Engineer: A valine sits among prolines and methionines in a loop of our target, a DUF4286 domain-containing protein from Actinomycetes. The binder is a nanobody, numbered sequentially along its chain.

The target sequence is: MTRKALLLVHSNAVDGQDDDFNSWYDQVHIPQLLERVPGVVRASRYEASPDRRPLPERYLAVYEIEADDPAAVVKAINKAAAGGELDMSPAMDVSRPPVMALYEPLGGR

The starting nanobody is: EVQLVESGGGLVQAGGSLRLSCVASGITLGDYPIAWYRQPPGNERDWVATIFASLVAYADSVKGRFTVSRDNAKNTLYLQMNSLEPEDTATYYCWDHERQIWGQGTLVTVSS

Structure prediction before any mutation:
Amino acid sequence: MTRKALLLVHSNAVDGQDDDFNSWYDQVHIPQLLERVPGVVRASRYEASPDRRPLPERYLAVYEIEADDPAAVVKAINKAAAGGELDMSPAMDVSRPPVMALYEPLGGR
Amino acid sequence: EVQLVESGGGLVQAGGSLRLSCVASGITLGDYPIAWYRQPPGNERDWVATIFASLVAYADSVKGRFTVSRDNAKNTLYLQMNSLEPEDTATYYCWDHERQIWGQGTLVTVSS
């Protein structure tokens, strides 16, 4: 049975490399995810608002997931990244590594 | 249950090399950010390096001397430490960032 979920990925760019980070994320990373990882159906990106910024991560990617097992899609994303299936950018700050959170619908609303 | 177990610590002369291992169970190392930290005697834990996917970041104090690598078949993370200095003396820990789980640590003593 196909299920819907949201994967929220909070991340930071290496200091001074935001332009490279955002360009890679939008032009390389998201297209590769949509093409190469089954179950990732849409992606959108956000920057933390200066009005309300309680989290240390400046950037957010929101992925819409449709799969029988959304948690397995998250594992597939990480495996693809670790295995070289995704082109990762050194502009991503892994000293402050990404935080991934998976959310499922409340009762199909 | 997630566990991280470090090994490979010991006594080494300044200028020497050591390789530390961190064996994981209950997780697949490639799927999660995993870090090395170290705690010098009487001090707080200091970040050493983090690996996530194909990316590695190092603390400035170890850059060029320490290398992180991963053996997926053994679910093991390595820290190769070269050109060791007395200030590298510490207990070295693995850290799973997502689960906030520490390993037990392995002691490295670098003598002058």

How do they meet?

Analyst: All structures and effects on binding here are computed predictions, not laboratory measurements. That valine is target V94, and the binder's CDR2 surrounds it with T50, F52, L55 and A57. Binder P33 in CDR1 and H97 in CDR3 rest against target P97, while framework W47 meets target S95. On the neighboring target helix, N78 hydrogen-bonds to the backbone of binder D31.

Engineer: Each step mutates the incumbent, the best design so far. What does Y32F+L55H do?

Analyst: It is predicted to impair binding severely. Binder Y32 only grazes target K75, but L55 lies against target M88, S89, M92 and V94. A polar histidine may suit that greasy patch poorly, though the variant has no reliable pose to inspect.

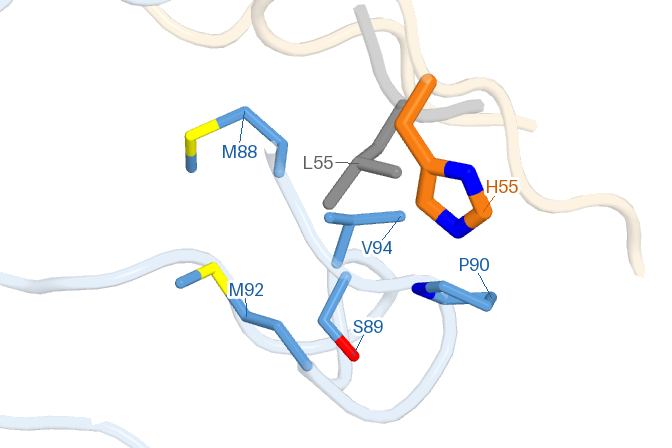
L55H is shown with the old side chain in gray, the new one in orange, and target M88, S89, P90, M92 and V94 in blue. Only one of the repeated predictions is pictured each time, with dashes for its possible hydrogen bonds; the text follows the consensus of the predictions, so the two can differ.

Engineer: What about F52I+L55V+H97M?

Analyst: The calculation strongly disfavors it and cannot place the binder with confidence. In the incumbent, F52 covers target V94 and P98, L55 the methionine patch, and H97 target P97. The replacements are all hydrophobic, which suggests that greasiness is not enough without the matching shape.

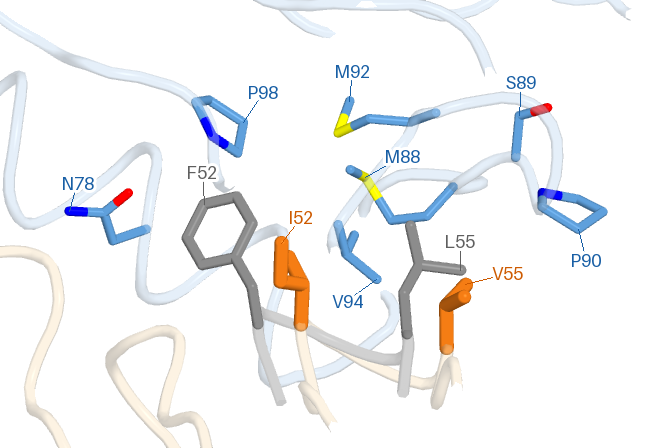
F52I+L55V is shown with target residues including M88, M92, V94 and P98.

Engineer: And G30L+D31N+F52R?

Analyst: The modelled interface deteriorates sharply, leaving no dependable pose. Binder G30 originally brushes target N78 and A82, beside the bond from D31 to N78. Arginine at 52 would bring a charge to nonpolar V94 and P98, a plausible cost that cannot be separated from the CDR1 mutations.

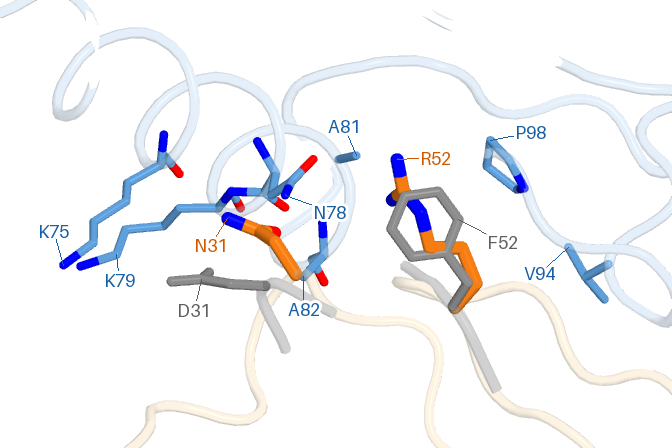
D31N+F52R is laid onto the earlier design's pose, near target N78, K79, V94 and P98.

Engineer: How does G30R+P33Y fare?

Analyst: It is predicted to improve binding and becomes the incumbent. Where proline reaches only target P97, Y33 spreads across M92, V94, P97 and P98, and R30 settles against target A82. Binder F52 trades P98 for A81, A53 gains A82, and H97 hydrogen-bonds to the P98 backbone, while D31 loses its hold on N78. Aromatic rings pack well against prolines, so tyrosine probably helps, but neither mutation is tested alone.

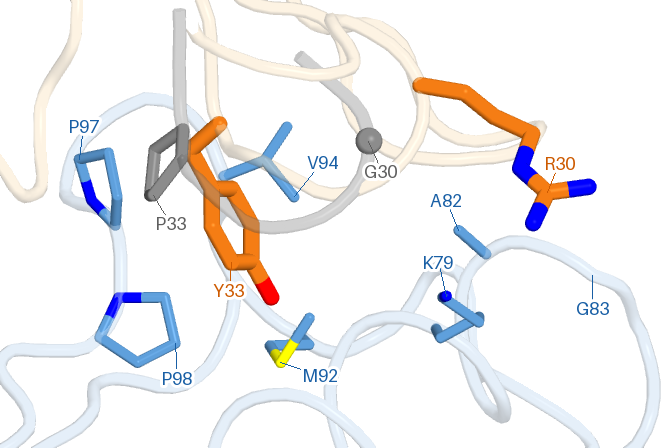
G30R+P33Y is shown with target A82, M92, V94, P97 and P98.

Engineer: From that design, what comes of Y33I+L55V+H97I?

Analyst: This step is disfavored by the calculation. I33 keeps the target prolines but gives up M92 and V94, and I97 cannot make histidine's hydrogen bond to P98. V55 exchanges target S89 and P90 for M92. Binder D31 regains its bond to N78, but R30 approaches the like-charged target K79. Reduced coverage and repulsion may both contribute.

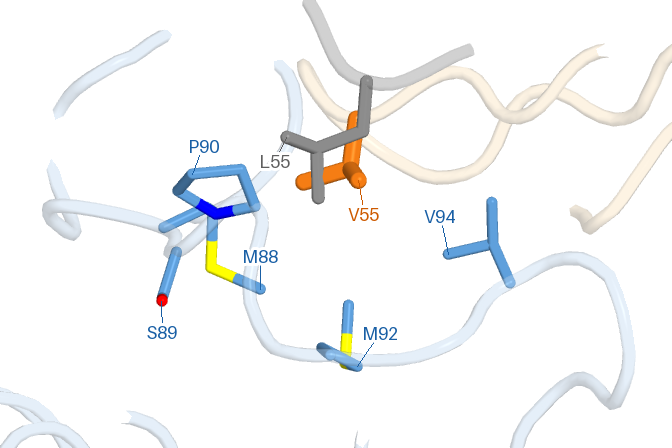
L55V is shown beside target M88, S89, P90, M92 and V94.

Engineer: What happens with Y33F+L55I+A57R?

Analyst: The modelled interface deteriorates. F33 touches the same target residues as tyrosine, while I55 keeps V94 but loses S89 and P90. Binder position 57 leaves target S95 for V94, with arginine adding a salt bridge to D93 and a hydrogen bond to the P90 backbone. Such polar contacts compete with water, so they may not repay the lost packing.

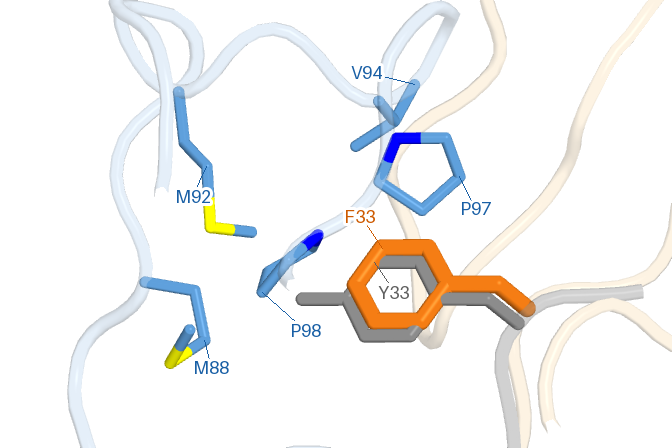
Y33F is shown among target M88, M92, V94, P97 and P98.

Engineer: And V56I+R99H+Q100K?

Analyst: The calculation favors it, and all three mutations carry forward. Binder position 56 in CDR2 only skims target V94 with either side chain, and CDR3 positions 99 and 100 have no lasting target contact before or after. The contacts do not explain this gain.

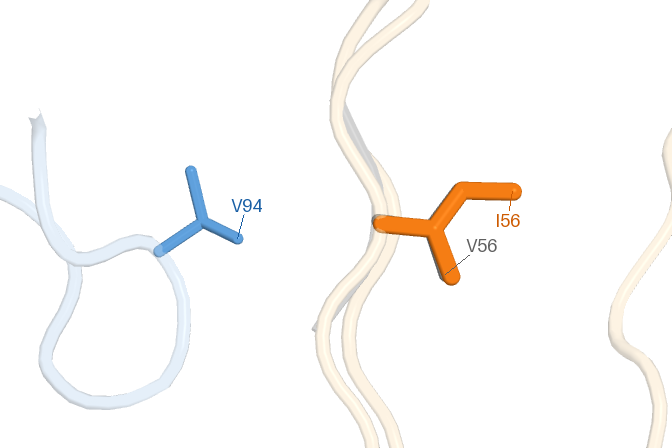
V56I is shown next to target V94.

Engineer: What does R30W+D31T do to this incumbent?

Analyst: It is predicted to impair binding greatly. Binder R30 and D31 lean on target A82 and K79, whereas W30 finds no stable partner and T31 merely brushes A82. The pose shifts, bringing binder Y32 onto target N78 and M100 but pulling Y33 off M92, V94 and P98. The original pair may help position CDR1.

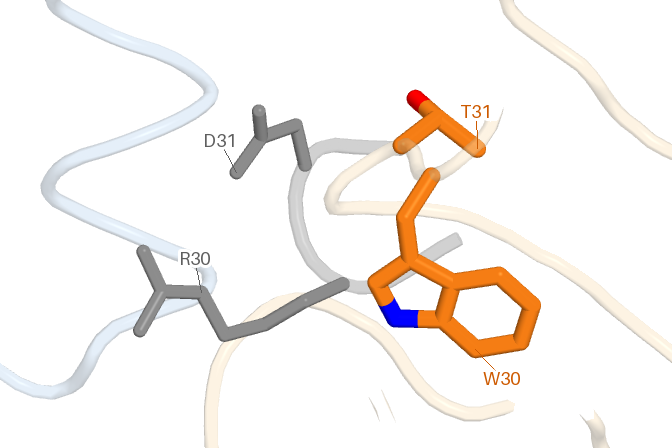
R30W+D31T is shown with the old binder laid onto the new pose and no target residue close enough to draw.

Engineer: How about R30I+E98T?

Analyst: That pair is heavily disfavored by the calculation. I30 still meets target A82, as arginine does, but T98 in CDR3 loses the hydrogen bond from E98 to target N78. The cost could lie in removing either charge or that bond.

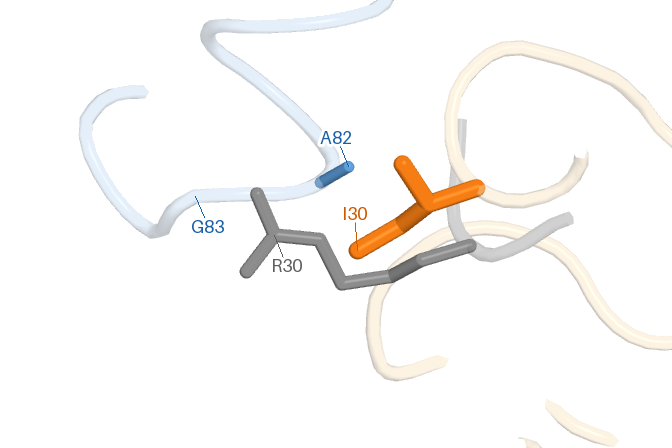
R30I is shown beside target A82 and G83.

Engineer: What is the result of Y32R+F52L+E98P?

Analyst: The modelled interface deteriorates drastically, and no trustworthy pose emerges. All three incumbent residues face the target helix: Y32 grazes N78, F52 covers A81 and A82, and E98 bonds to N78. Leucine may cover the alanines less well than a flat ring, and proline could distort CDR3.

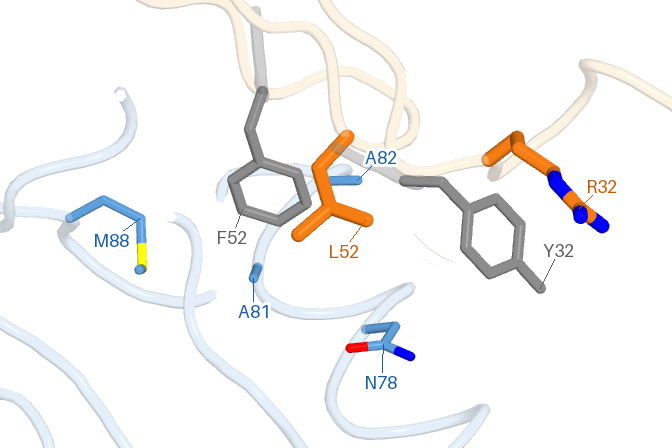
Y32R+F52L is shown with target N78, A81, A82 and M88.

Engineer: And D31N+A53P+I56D?

Analyst: Predicted binding is severely impaired, with the binder's placement uncertain. Beforehand, D31 touches target K79, A53 touches A82, and I56 skims V94. The mutations remove a negative charge near a lysine, constrain the CDR2 backbone and put an acid near a valine, any of which might hurt.

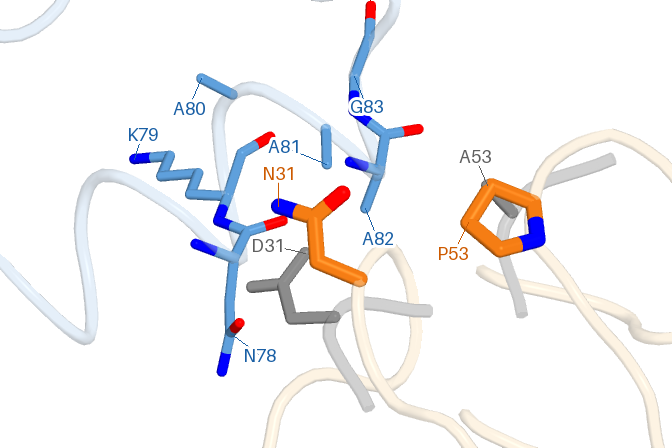
D31N+A53P is laid onto the earlier design's pose, alongside target N78 through G83.

Engineer: Where does L55Y+I56L lead?

Analyst: It is predicted to impair binding. L55 contacts target S89, P90 and V94, but Y55 meets only M88. L56 loses the faint touch on V94, and binder Y33 loses target M92. The larger ring seems to fit this loop less well than leucine.

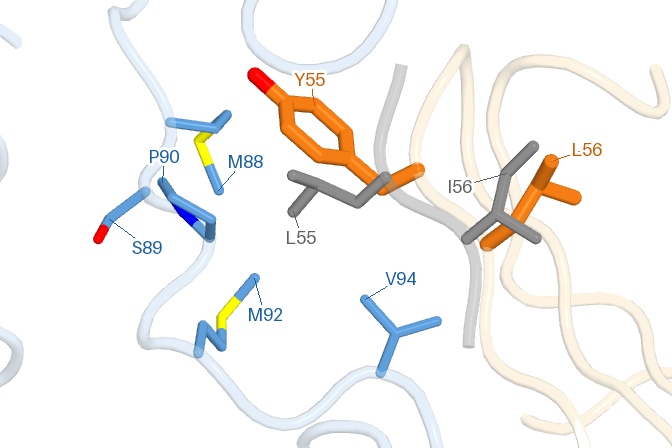
L55Y+I56L is shown against target M88, S89, P90, M92 and V94.

Engineer: What about Y33L+H97V?

Analyst: The calculation disfavors it by a wide margin. L33 retains target V94 and P97 but not M92 or P98, and V97 stays on P97 without the bond to P98. Binder T50 gains a hydrogen bond to the V94 backbone, while A53 leaves A82. As in the step containing Y33I+H97I, aliphatic replacements appear to sacrifice both breadth and a polar anchor.

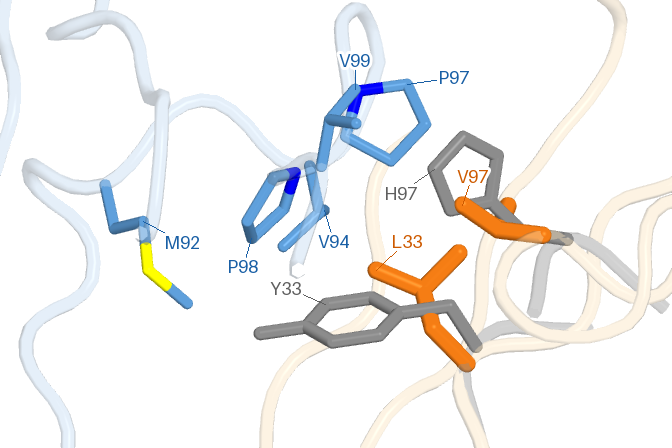
Y33L+H97V is shown with target M92, V94, P97, P98 and V99.

Engineer: How does D31E+L55W+A57N turn out?

Analyst: The modelled interface deteriorates greatly. E31 still meets target K79, W55 trades V94 for M88 while keeping S89 and P90, and N57 moves from S95 to V94. Binder T50 gains the bond to V94's backbone. Losing leucine's fit may matter, but these modest changes hardly account for so large a drop.

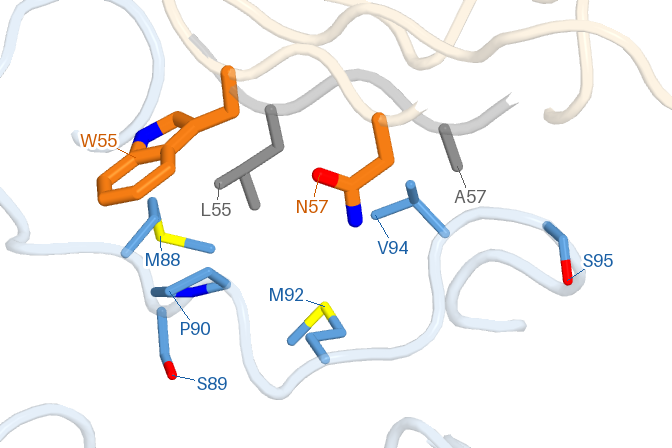
L55W+A57N is shown near target M88, S89, P90, V94 and S95.

Engineer: And I34M+E98D?

Analyst: The modelled interface improves, making this the incumbent. Binder position 34 in CDR1 has no persistent target contact either way. The shorter D98 keeps the charge but gives up the bond to target N78, only brushing N78 and M100, so that bond is apparently dispensable. T50 gains its bond to V94 and A53 leaves A82, yet both changes also accompany Y33L+H97V. The contacts leave the cause unclear.

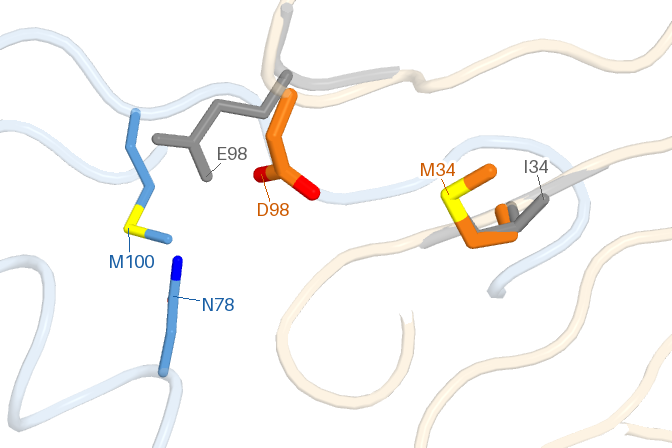
I34M+E98D is shown with target N78 and M100.

Engineer: What does D31S+Y33N do?

Analyst: It is strongly disfavored by the calculation. S31 loses target K79, and N33 abandons tyrosine's whole patch to graze N78. The binder shifts, with L29 reaching target K75, R30 leaving A82, and F52 moving from the helix to V94. A small polar residue probably cannot replace the ring on that nonpolar surface.

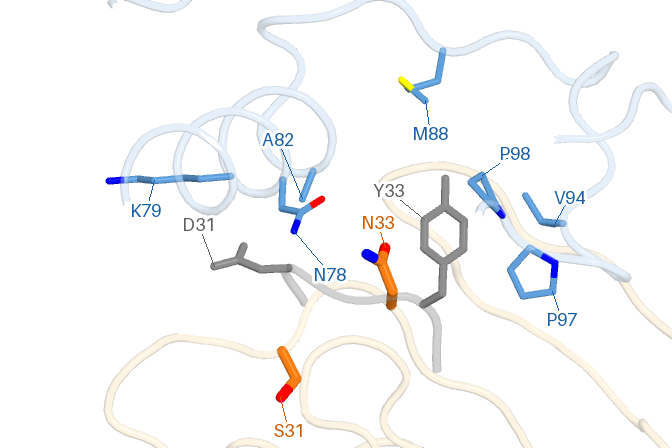
D31S+Y33N is shown with target residues including N78, K79, V94, P97 and P98.

Engineer: Which design comes out best overall?

Analyst: The one carrying G30R+P33Y+I34M+V56I+E98D+R99H+Q100K. It is predicted to bind far better than the start, and its interface is modelled with confidence.

Its sequence is: EVQLVESGGGLVQAGGSLRLSCVASGITLRDYYMAWYRQPPGNERDWVATIFASLIAYADSVKGRFTVSRDNAKNTLYLQMNSLEPEDTATYYCWDHDHKIWGQGTLVTVSS

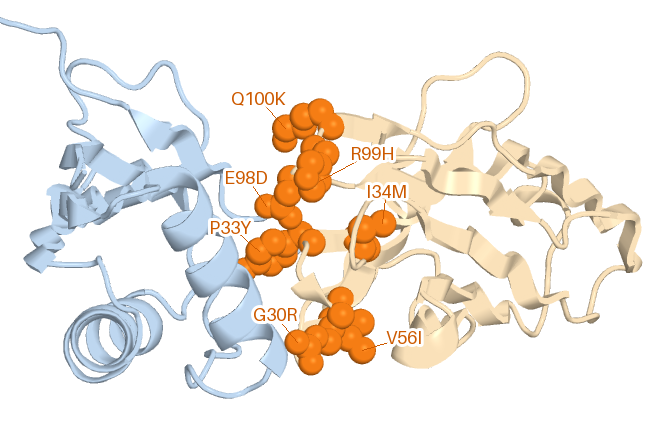
The whole final complex is shown with the target in pale blue, the binder in pale orange, and side chains that differ from the start as orange spheres.

Engineer: So what does this target want from a binder?

Analyst: The predictions favor close nonpolar packing on the target loop from M88 to P98, supported by hydrogen bonds to its backbone. On the binder, that means a broad aromatic Y33 across target M92, V94, P97 and P98, with leucine at 55 against M88 and V94. Binder T50 and H97 supply the bonds to V94 and P98, while W47 and a small A57 meet S95. Along the target helix, the favored arrangement is an aromatic F52 over A81 and A82, R30 on A82, and an acidic D31 beside K79, with another acid at binder position 98.

Because mutations always come in groups, each preference is an inference. Still, the predictions argue against replacing the binder's rings at 33, 52 or 97 with nonaromatic side chains, swapping L55 for beta-branched or aromatic residues, disturbing D31, or putting proline at 53 or 98. They also suggest that a new salt bridge is a poor trade when it costs packing on the target loop.